Student: The site on this monooxygenase from Eubacteriales mixes small hydrophobic side chains with charged ones, along a helix, a strand and nearby loops. How does a minibinder cover the greasy parts while satisfying the polar groups?

The target is: MSVLLFMKMDLGVEKDNFDEVIENAFDESGVKRMLGLPTLQWKIWGTDPVKREGCGCYLFADRKAAEVYAAQAVSMLGSREGVTNVTAQIWTISEEQTRITKGPIDLPMISELQASV

The starting binder is: SDEDWSSFTLDPGARREGMAFAKRRLAELEEEAARLWAEFKRVGRPGMAPADRRRLRELVRFDLYIREQTPPDSPLAAPEKIPLLRARLREL

Structure prediction before any mutation:
Amino acid sequence: MSVLLFMKMDLGVEKDNFDEVIENAFDESGVKRMLGLPTLQWKIWGTDPVKREGCGCYLFADRKAAEVYAAQAVSMLGSREGVTNVTAQIWTISEEQTRITKGPIDLPMISELQASV
Amino acid sequence: SDEDWSSFTLDPGARREGMAFAKRRLAELEEEAARLWAEFKRVGRPGMAPADRRRLRELVRFDLYIREQTPPDSPLAAPEKIPLLRARLREL
């Protein structure tokens, strides 16, 4: 059953370097890690430059996998310089309402798209 | 409840509790994988339902991903499992 993982964090300590903080936090290696994450269907990446926050909204096909990943991610992100107050919340998806409003919860897992013949 | 995932903070106490919870959840996924693996070994690839084999492969891939990304000092670290998980993926 698919679940929604929200992660949020405070980024950077000074206003004049926020673009650099985001460039380092939302880097190519992070994208590659998401592409390799089993049970992940998709991730939306977000920022708020006024509040100096970053977030991620993940659709996971498996609740327990989302819980394991979230705990690992809170630990790993929290050890990065300039990253504080890392939080994670997981919600069960209201699938009927989501489909009616065109939420993309029926997309294949990324791992299924990368399977080779 | 066990299904609700409260927010984590980066203080040592909250971090340890969250990691202990994650370790239990990963063990539950490993138990499911162990049951599916036993079935796979008993009936082989042609004898196992395709959905069950896909689930097994996905659980083995997830476990491997976690172990490969986890620092050695983490409660989730189990580097001795990596060669075993890779070997299972080659069979599946």

Tutor: We can compare each mutant with the running best. The complexes are all models, and the binding outcomes are predicted from them rather than measured.

Student: The binder's loop residue Trp5 rests on the target's Ala70 and Ala71. Can I order Trp5Arg without worrying about losing binding?

Tutor: Yes, predicted binding improves, and Arg5 joins the running best. It only grazes the target's Arg63 and Thr92, while binder Leu10 gains contact with target Ala71. Removing the bulky ring may let the neighbouring segment settle better.

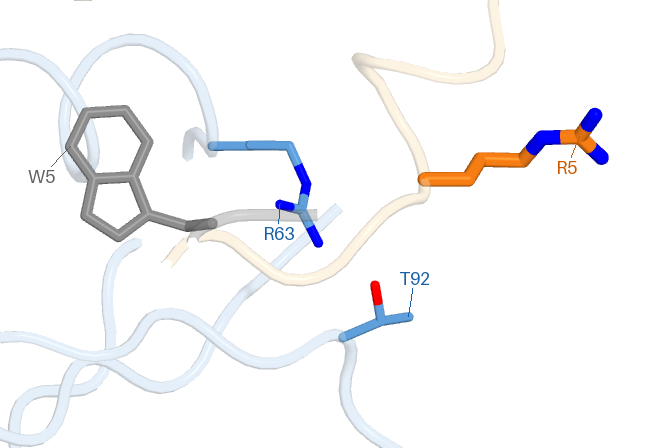
Trp5Arg near target Arg63 and Thr92, with the old binder overlaid on the new pose, the old side chain gray, the new one orange and target residues blue. Here and below, any dashes link polar atoms that lie close in one sampled model; only those that persist from model to model count as bonds in the text.

Student: Arg55, in the binder's second helix, forms a salt bridge with target Asp62. What happens to binding in the Arg55Phe mutant?

Tutor: It likely goes down, so Arg55 stays. Phenylalanine hardly reaches Asp62 and cannot pair with its charge. Target Lys64 also trades binder Glu28 for Glu32 as its partner, but the lost Asp62 bridge is the simplest explanation.

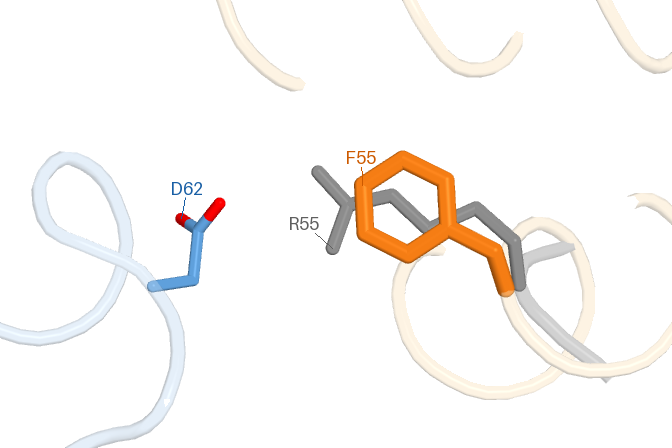
Arg55Phe beside target Asp62.

Student: Glu58, on the same helix, lies against target Pro38 and Met109 and hydrogen-bonds to Ser111 and the Thr39 backbone. Is Glu58His likely to be harmful?

Tutor: Yes, predicted binding falls sharply. Histidine touches target Thr39 and Met109 but makes neither hydrogen bond, suggesting that a ring cannot replace the flexible carboxylate.

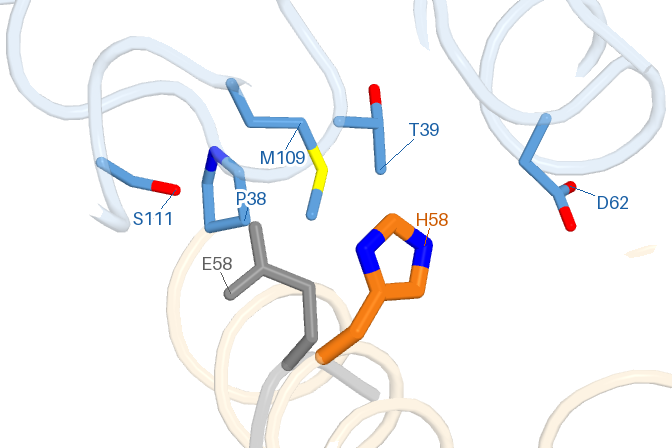
Glu58His with target Pro38, Thr39, Asp62, Met109 and Ser111.

Student: Binder Phe8, in the strand, contacts target Glu67 and pairs backbones with Ile90. Phe21, in the first helix, also meets Glu67. Tyr65, in the second, covers target Gly36, Leu37, Pro38 and Tyr69 and hydrogen-bonds to the Arg33 backbone. How would you characterise Phe8Trp + Phe21Arg + Tyr65Lys?

Tutor: Predicted binding is severely impaired, and no reliable complex emerges. Replacing two contacting rings with charges while enlarging a third could disrupt packing, but the blame cannot be divided.

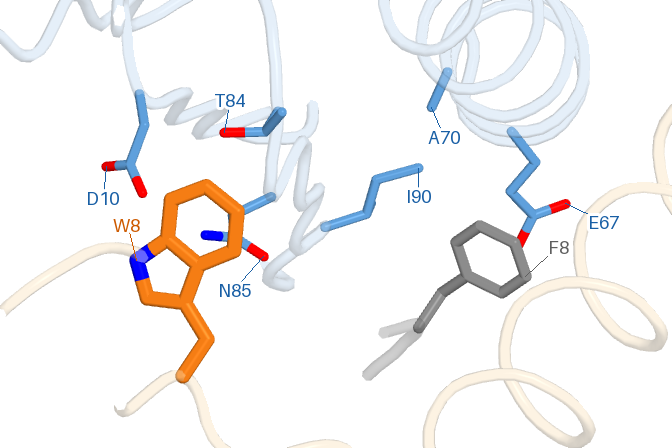
Phe8Trp overlaid on the earlier pose, near target Glu67, Ala70 and Ile90.

Student: The binder's strand residue Thr9 brushes target Ala88 and Gln89, and first-helix Leu29 sits against Lys64 and Ala65. Would Thr9Asn + Leu29His + Glu58Leu be worth keeping?

Tutor: No, binding is expected to decline steeply. Asn9 stays peripheral, and His29 keeps leucine's contacts while adding a hydrogen bond to target Asp62. Leu58 loses both of glutamate's hydrogen bonds, as histidine does, making it a plausible but unproven culprit.

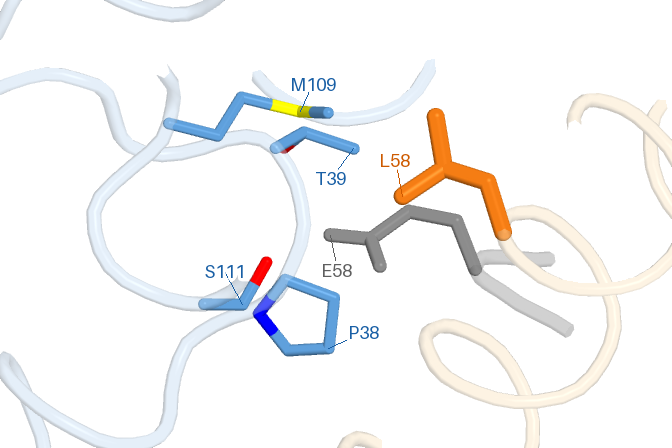
Glu58Leu with target Pro38, Thr39, Met109 and Ser111.

Student: Take binder Tyr65 alone, lying across the target's Gly36 to Pro38 stretch. True or false: Tyr65Thr would cost some binding.

Tutor: True, and the predicted loss is large. Threonine scarcely touches that stretch and lacks the hydrogen bond to target Arg33. Binder Glu58 also loses its bond to target Thr39. Tyrosine probably suits this spot because its ring covers the loop while its hydroxyl reaches the backbone.

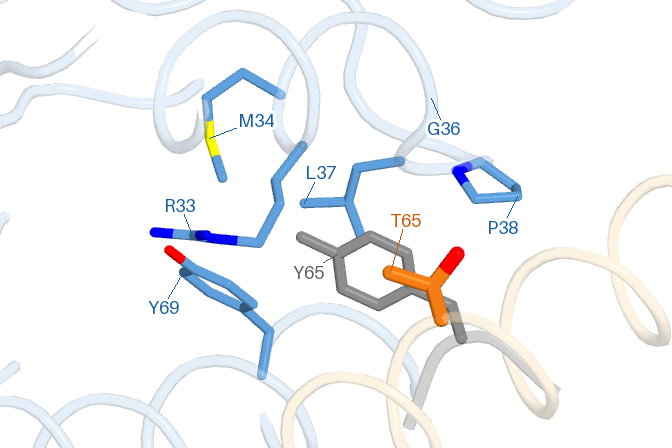
Tyr65Thr with target Arg33, Gly36, Leu37, Pro38 and Tyr69.

Student: In the binder's first helix, Met19 contacts target Ala71, and Leu29 meets Lys64 and Ala65. Its loop residue Pro71 skims target Met76. Can I safely order Met19Arg + Leu29Asn + Pro71Arg?

Tutor: No, binding likely drops a long way, and the model cannot place the binder with confidence. Two hydrophobic contacts become polar and a rigid proline disappears, any of which might matter.

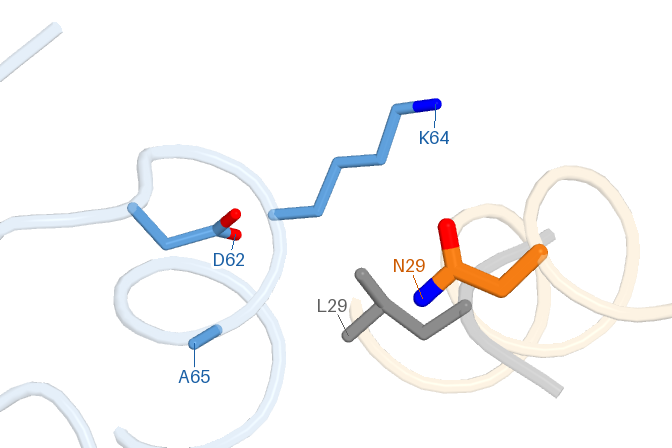
Leu29Asn overlaid on the earlier pose, with target Asp62, Lys64 and Ala65.

Student: Binder Leu26, also in the first helix, rests on target Val68. What happens with Leu26Asn?

Tutor: Predicted binding plunges, with no dependable pose. Asparagine is close to leucine in size, so polarity is the likely problem. An amide gains little against valine and may also unsettle the binder's own helix packing.

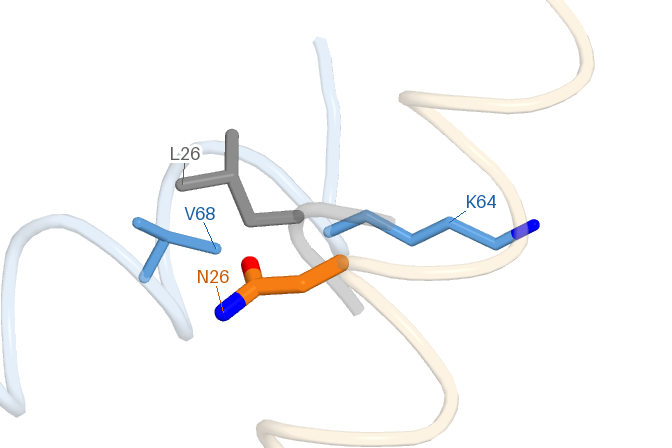
Leu26Asn overlaid on the earlier pose, with target Lys64 and Val68.

Student: Binder Ala22, in that helix, lightly touches target Glu67, Val68 and Ala71. With Leu29 against target Lys64 and Ala65, and Pro71 near Met76, is Ala22Tyr + Leu29Tyr + Pro71Phe likely to be harmful?

Tutor: Yes, likely very harmful, and again the pose is uncertain. Three added rings may crowd the interface, though none is tested separately.

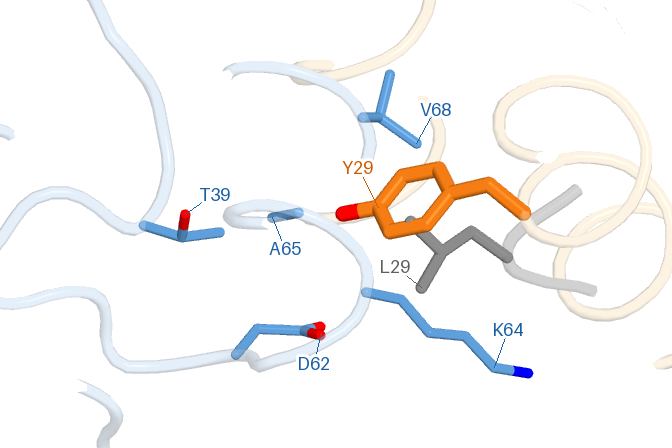
Leu29Tyr with target Thr39, Asp62, Lys64, Ala65 and Val68.

Student: The binder's first-helix Arg25 lies along target Lys64, despite their like charges, and forms a salt bridge with Glu67. Its loop residue Thr70 hydrogen-bonds to target Gln72, and Glu58 bonds to Thr39 and Ser111. Characterise Arg25Phe + Glu58Asp + Thr70His.

Tutor: Binding is predicted to be heavily impaired. His70 keeps the Gln72 bond and reaches target Met76. Phe25 rests on Glu67 and Val68 without a salt bridge, and the shorter Asp58 only grazes Met109. Those lost polar links may outweigh the new packing. Keeping the charge at position 58 does not preserve its hydrogen bonds.

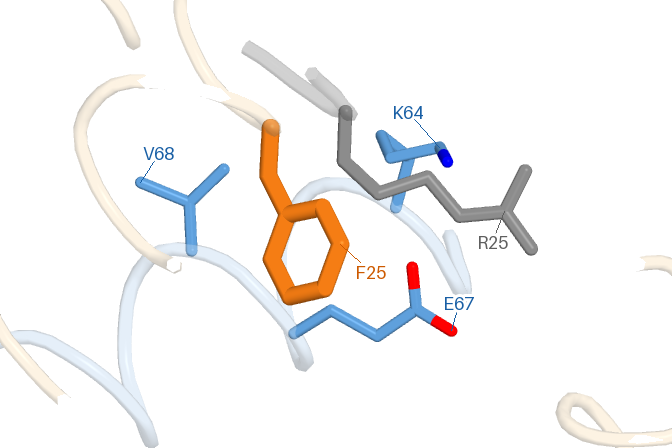
Arg25Phe with target Lys64, Glu67 and Val68.

Student: Binder Met19 sits on target Ala71. Would Met19Glu be worth adopting?

Tutor: No, predicted binding declines. Glu19 hydrogen-bonds to target Ser75 but gives up the Ala71 contact. An exposed hydrogen bond competes with water, so it may not repay the lost hydrophobic packing.

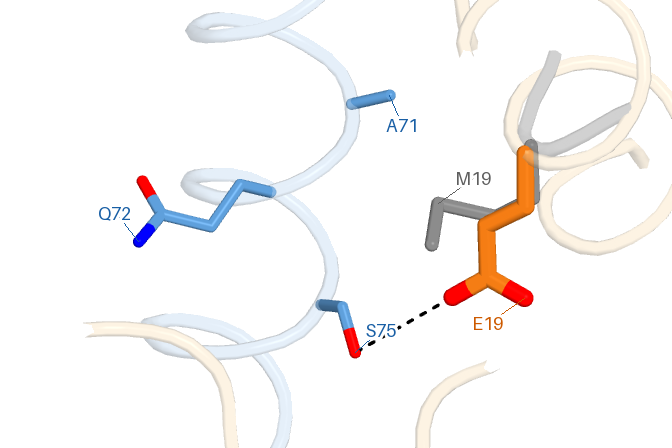
Met19Glu with target Ala71, Gln72 and Ser75.

Student: Binder Phe62, in the second helix, spans target Leu37, Pro38, Ala65 and Val68. First-helix Arg15 brushes target Val74 and Ser75, and loop residue Leu76 brushes Val68 and Gln72. True or false: Arg15Ile + Phe62Leu + Leu76Glu would cost binding.

Tutor: True, the expected loss is severe, with no trustworthy pose. Leucine may underfill the space that phenylalanine occupies, but either accompanying mutation could contribute.

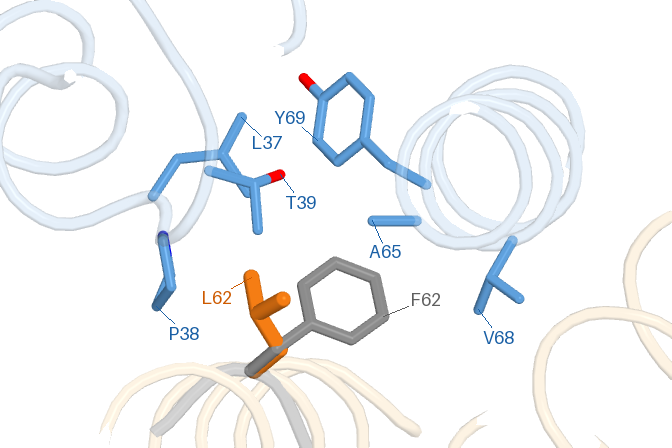
Phe62Leu overlaid on the earlier pose, with target Leu37, Pro38, Ala65 and Val68.

Student: The binder's loop residue Glu3 makes only glancing contact with target Arg63 and Glu67. Can I order Glu3Gln without worry?

Tutor: No, binding likely drops. Gln3 has no stable target contact, and binder Glu58 loses its hydrogen bonds. Weaker attraction to Arg63 is conceivable, but the local contacts do not really explain this result.

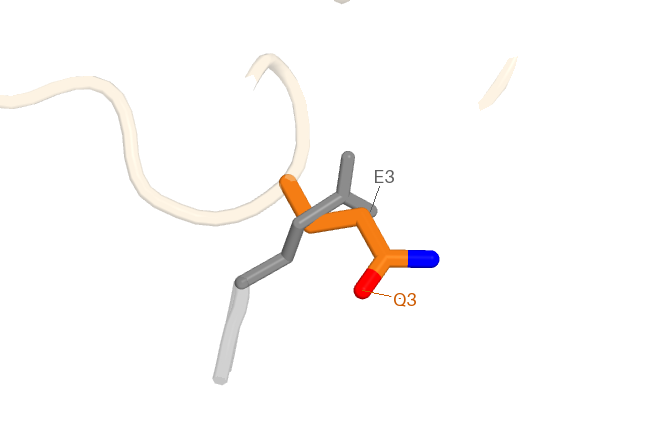
Glu3Gln, with the old binder overlaid on the new pose and no target residue close enough to draw.

Student: Return to binder Arg25, which lies along target Lys64 and pairs with Glu67. What happens with Arg25Tyr?

Tutor: Binding likely goes down a great deal. Tyrosine touches Glu67 without a salt bridge, and binder Met19 and Phe21 lose their target contacts. Phenylalanine also lacks that bridge, so the position appears to need arginine's charge and reach.

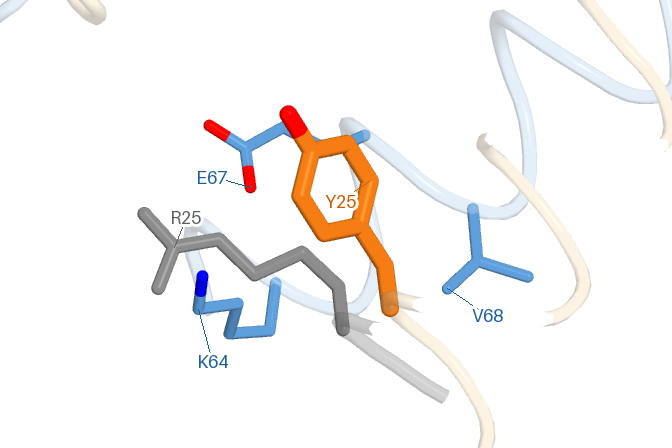
Arg25Tyr with target Lys64, Glu67 and Val68.

Student: In the binder's loops, Ser1 has no lasting contact, Leu10 rests on target Ala71 and Val74 and pairs backbones with Ala88, and Asp11 grazes Val86 and Thr87. Is Ser1Asn + Leu10Ser + Asp11Lys likely to be harmful?

Tutor: No, likely beneficial, and all three enter the running best. Asn1 and Lys11 make no steady contact, while Ser10 hydrogen-bonds to the target's Val86 backbone through both its backbone and its hydroxyl. The strand pairing shifts, so binder Phe8 now pairs with target Ala88 and covers Ala70, Ala71 and Val74. Binder Asp4 also gains a salt bridge with target Arg63. This arrangement may outweigh the loss of Glu58's bond to target Thr39, though no single mutation can take the credit.

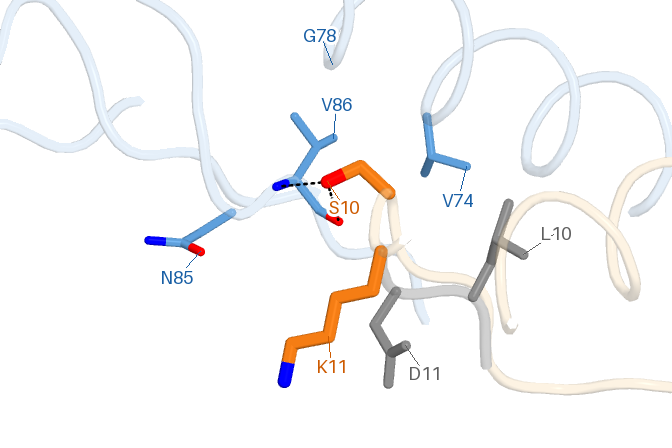
Leu10Ser + Asp11Lys near target Val74, Gly78, Asn85 and Val86, with the old binder overlaid on the new pose.

Student: So binder Phe8 now lies on the target helix. Phe62 still spans target Leu37, Pro38, Ala65 and Val68, and second-helix Ile66 touches Val68 while its backbone bonds to Gln72. Characterise Phe8Tyr + Phe62Val + Ile66Ser.

Tutor: Predicted binding is impaired, so the running best stands. Tyr8 keeps its contacts and adds packing on target Ala88 and Ile90. However, Val62 and Ser66 both lose target Val68, as do binder Arg25 and Leu26. Uncovering that valine is a plausible cause, although the mutations are not separated.

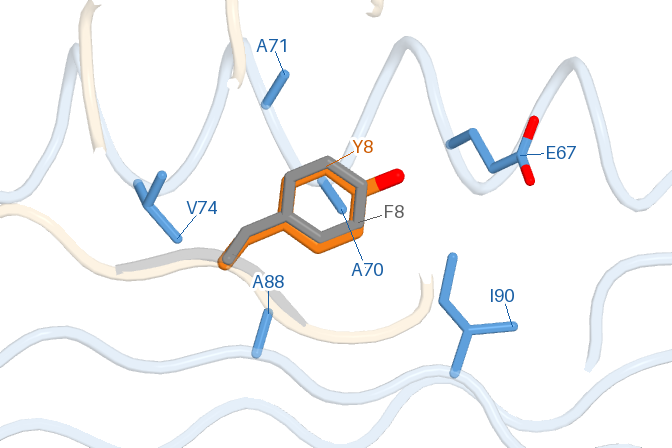
Phe8Tyr with target Glu67, Ala70, Ala71, Val74, Ala88 and Ile90.

Student: Which design is best overall?

Tutor: The one carrying Ser1Asn + Trp5Arg + Leu10Ser + Asp11Lys. It is predicted to bind far better than the start, with a confidently modelled interface.

Its sequence is: NDEDRSSFTSKPGARREGMAFAKRRLAELEEEAARLWAEFKRVGRPGMAPADRRRLRELVRFDLYIREQTPPDSPLAAPEKIPLLRARLREL

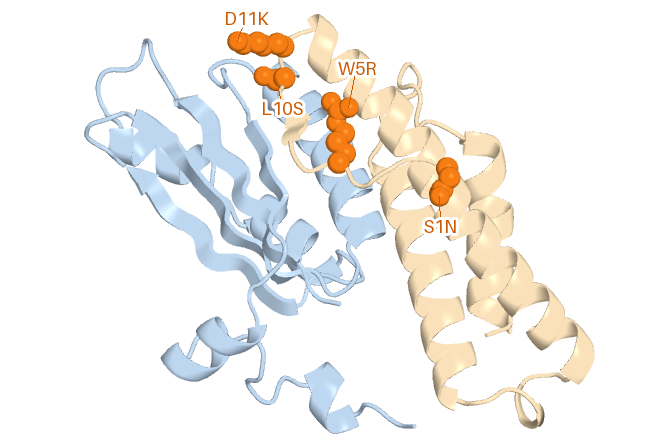
The final complex, with the target pale blue, the binder pale orange and side chains that differ from the start as orange spheres.

Student: What does this target want from a binder?

Tutor: The predictions favor hydrophobic cover for target Val68 from binder Leu26, Phe62 and Ile66, and for Ala71 from Phe8 and Met19. They favor Tyr65 across the target's Gly36 to Pro38 loop, with its hydrogen bond to Arg33. Around these, binder Arg25 and Arg55 supply positive partners for target Glu67 and Asp62, and position 58 does best as glutamate, even though its contacts shift.

The preferred design also pairs the backbones of binder Ser6, Phe8 and Ser10 with target Ile90, Ala88 and Val86, and has arginine rather than tryptophan at position 5. The predictions argue against polar replacements at binder positions 19 and 26, rings in place of the salt-bridging arginines, and a small side chain at 65. With less certainty, they also discourage neutralising Glu3 or shrinking the side chains around target Val68.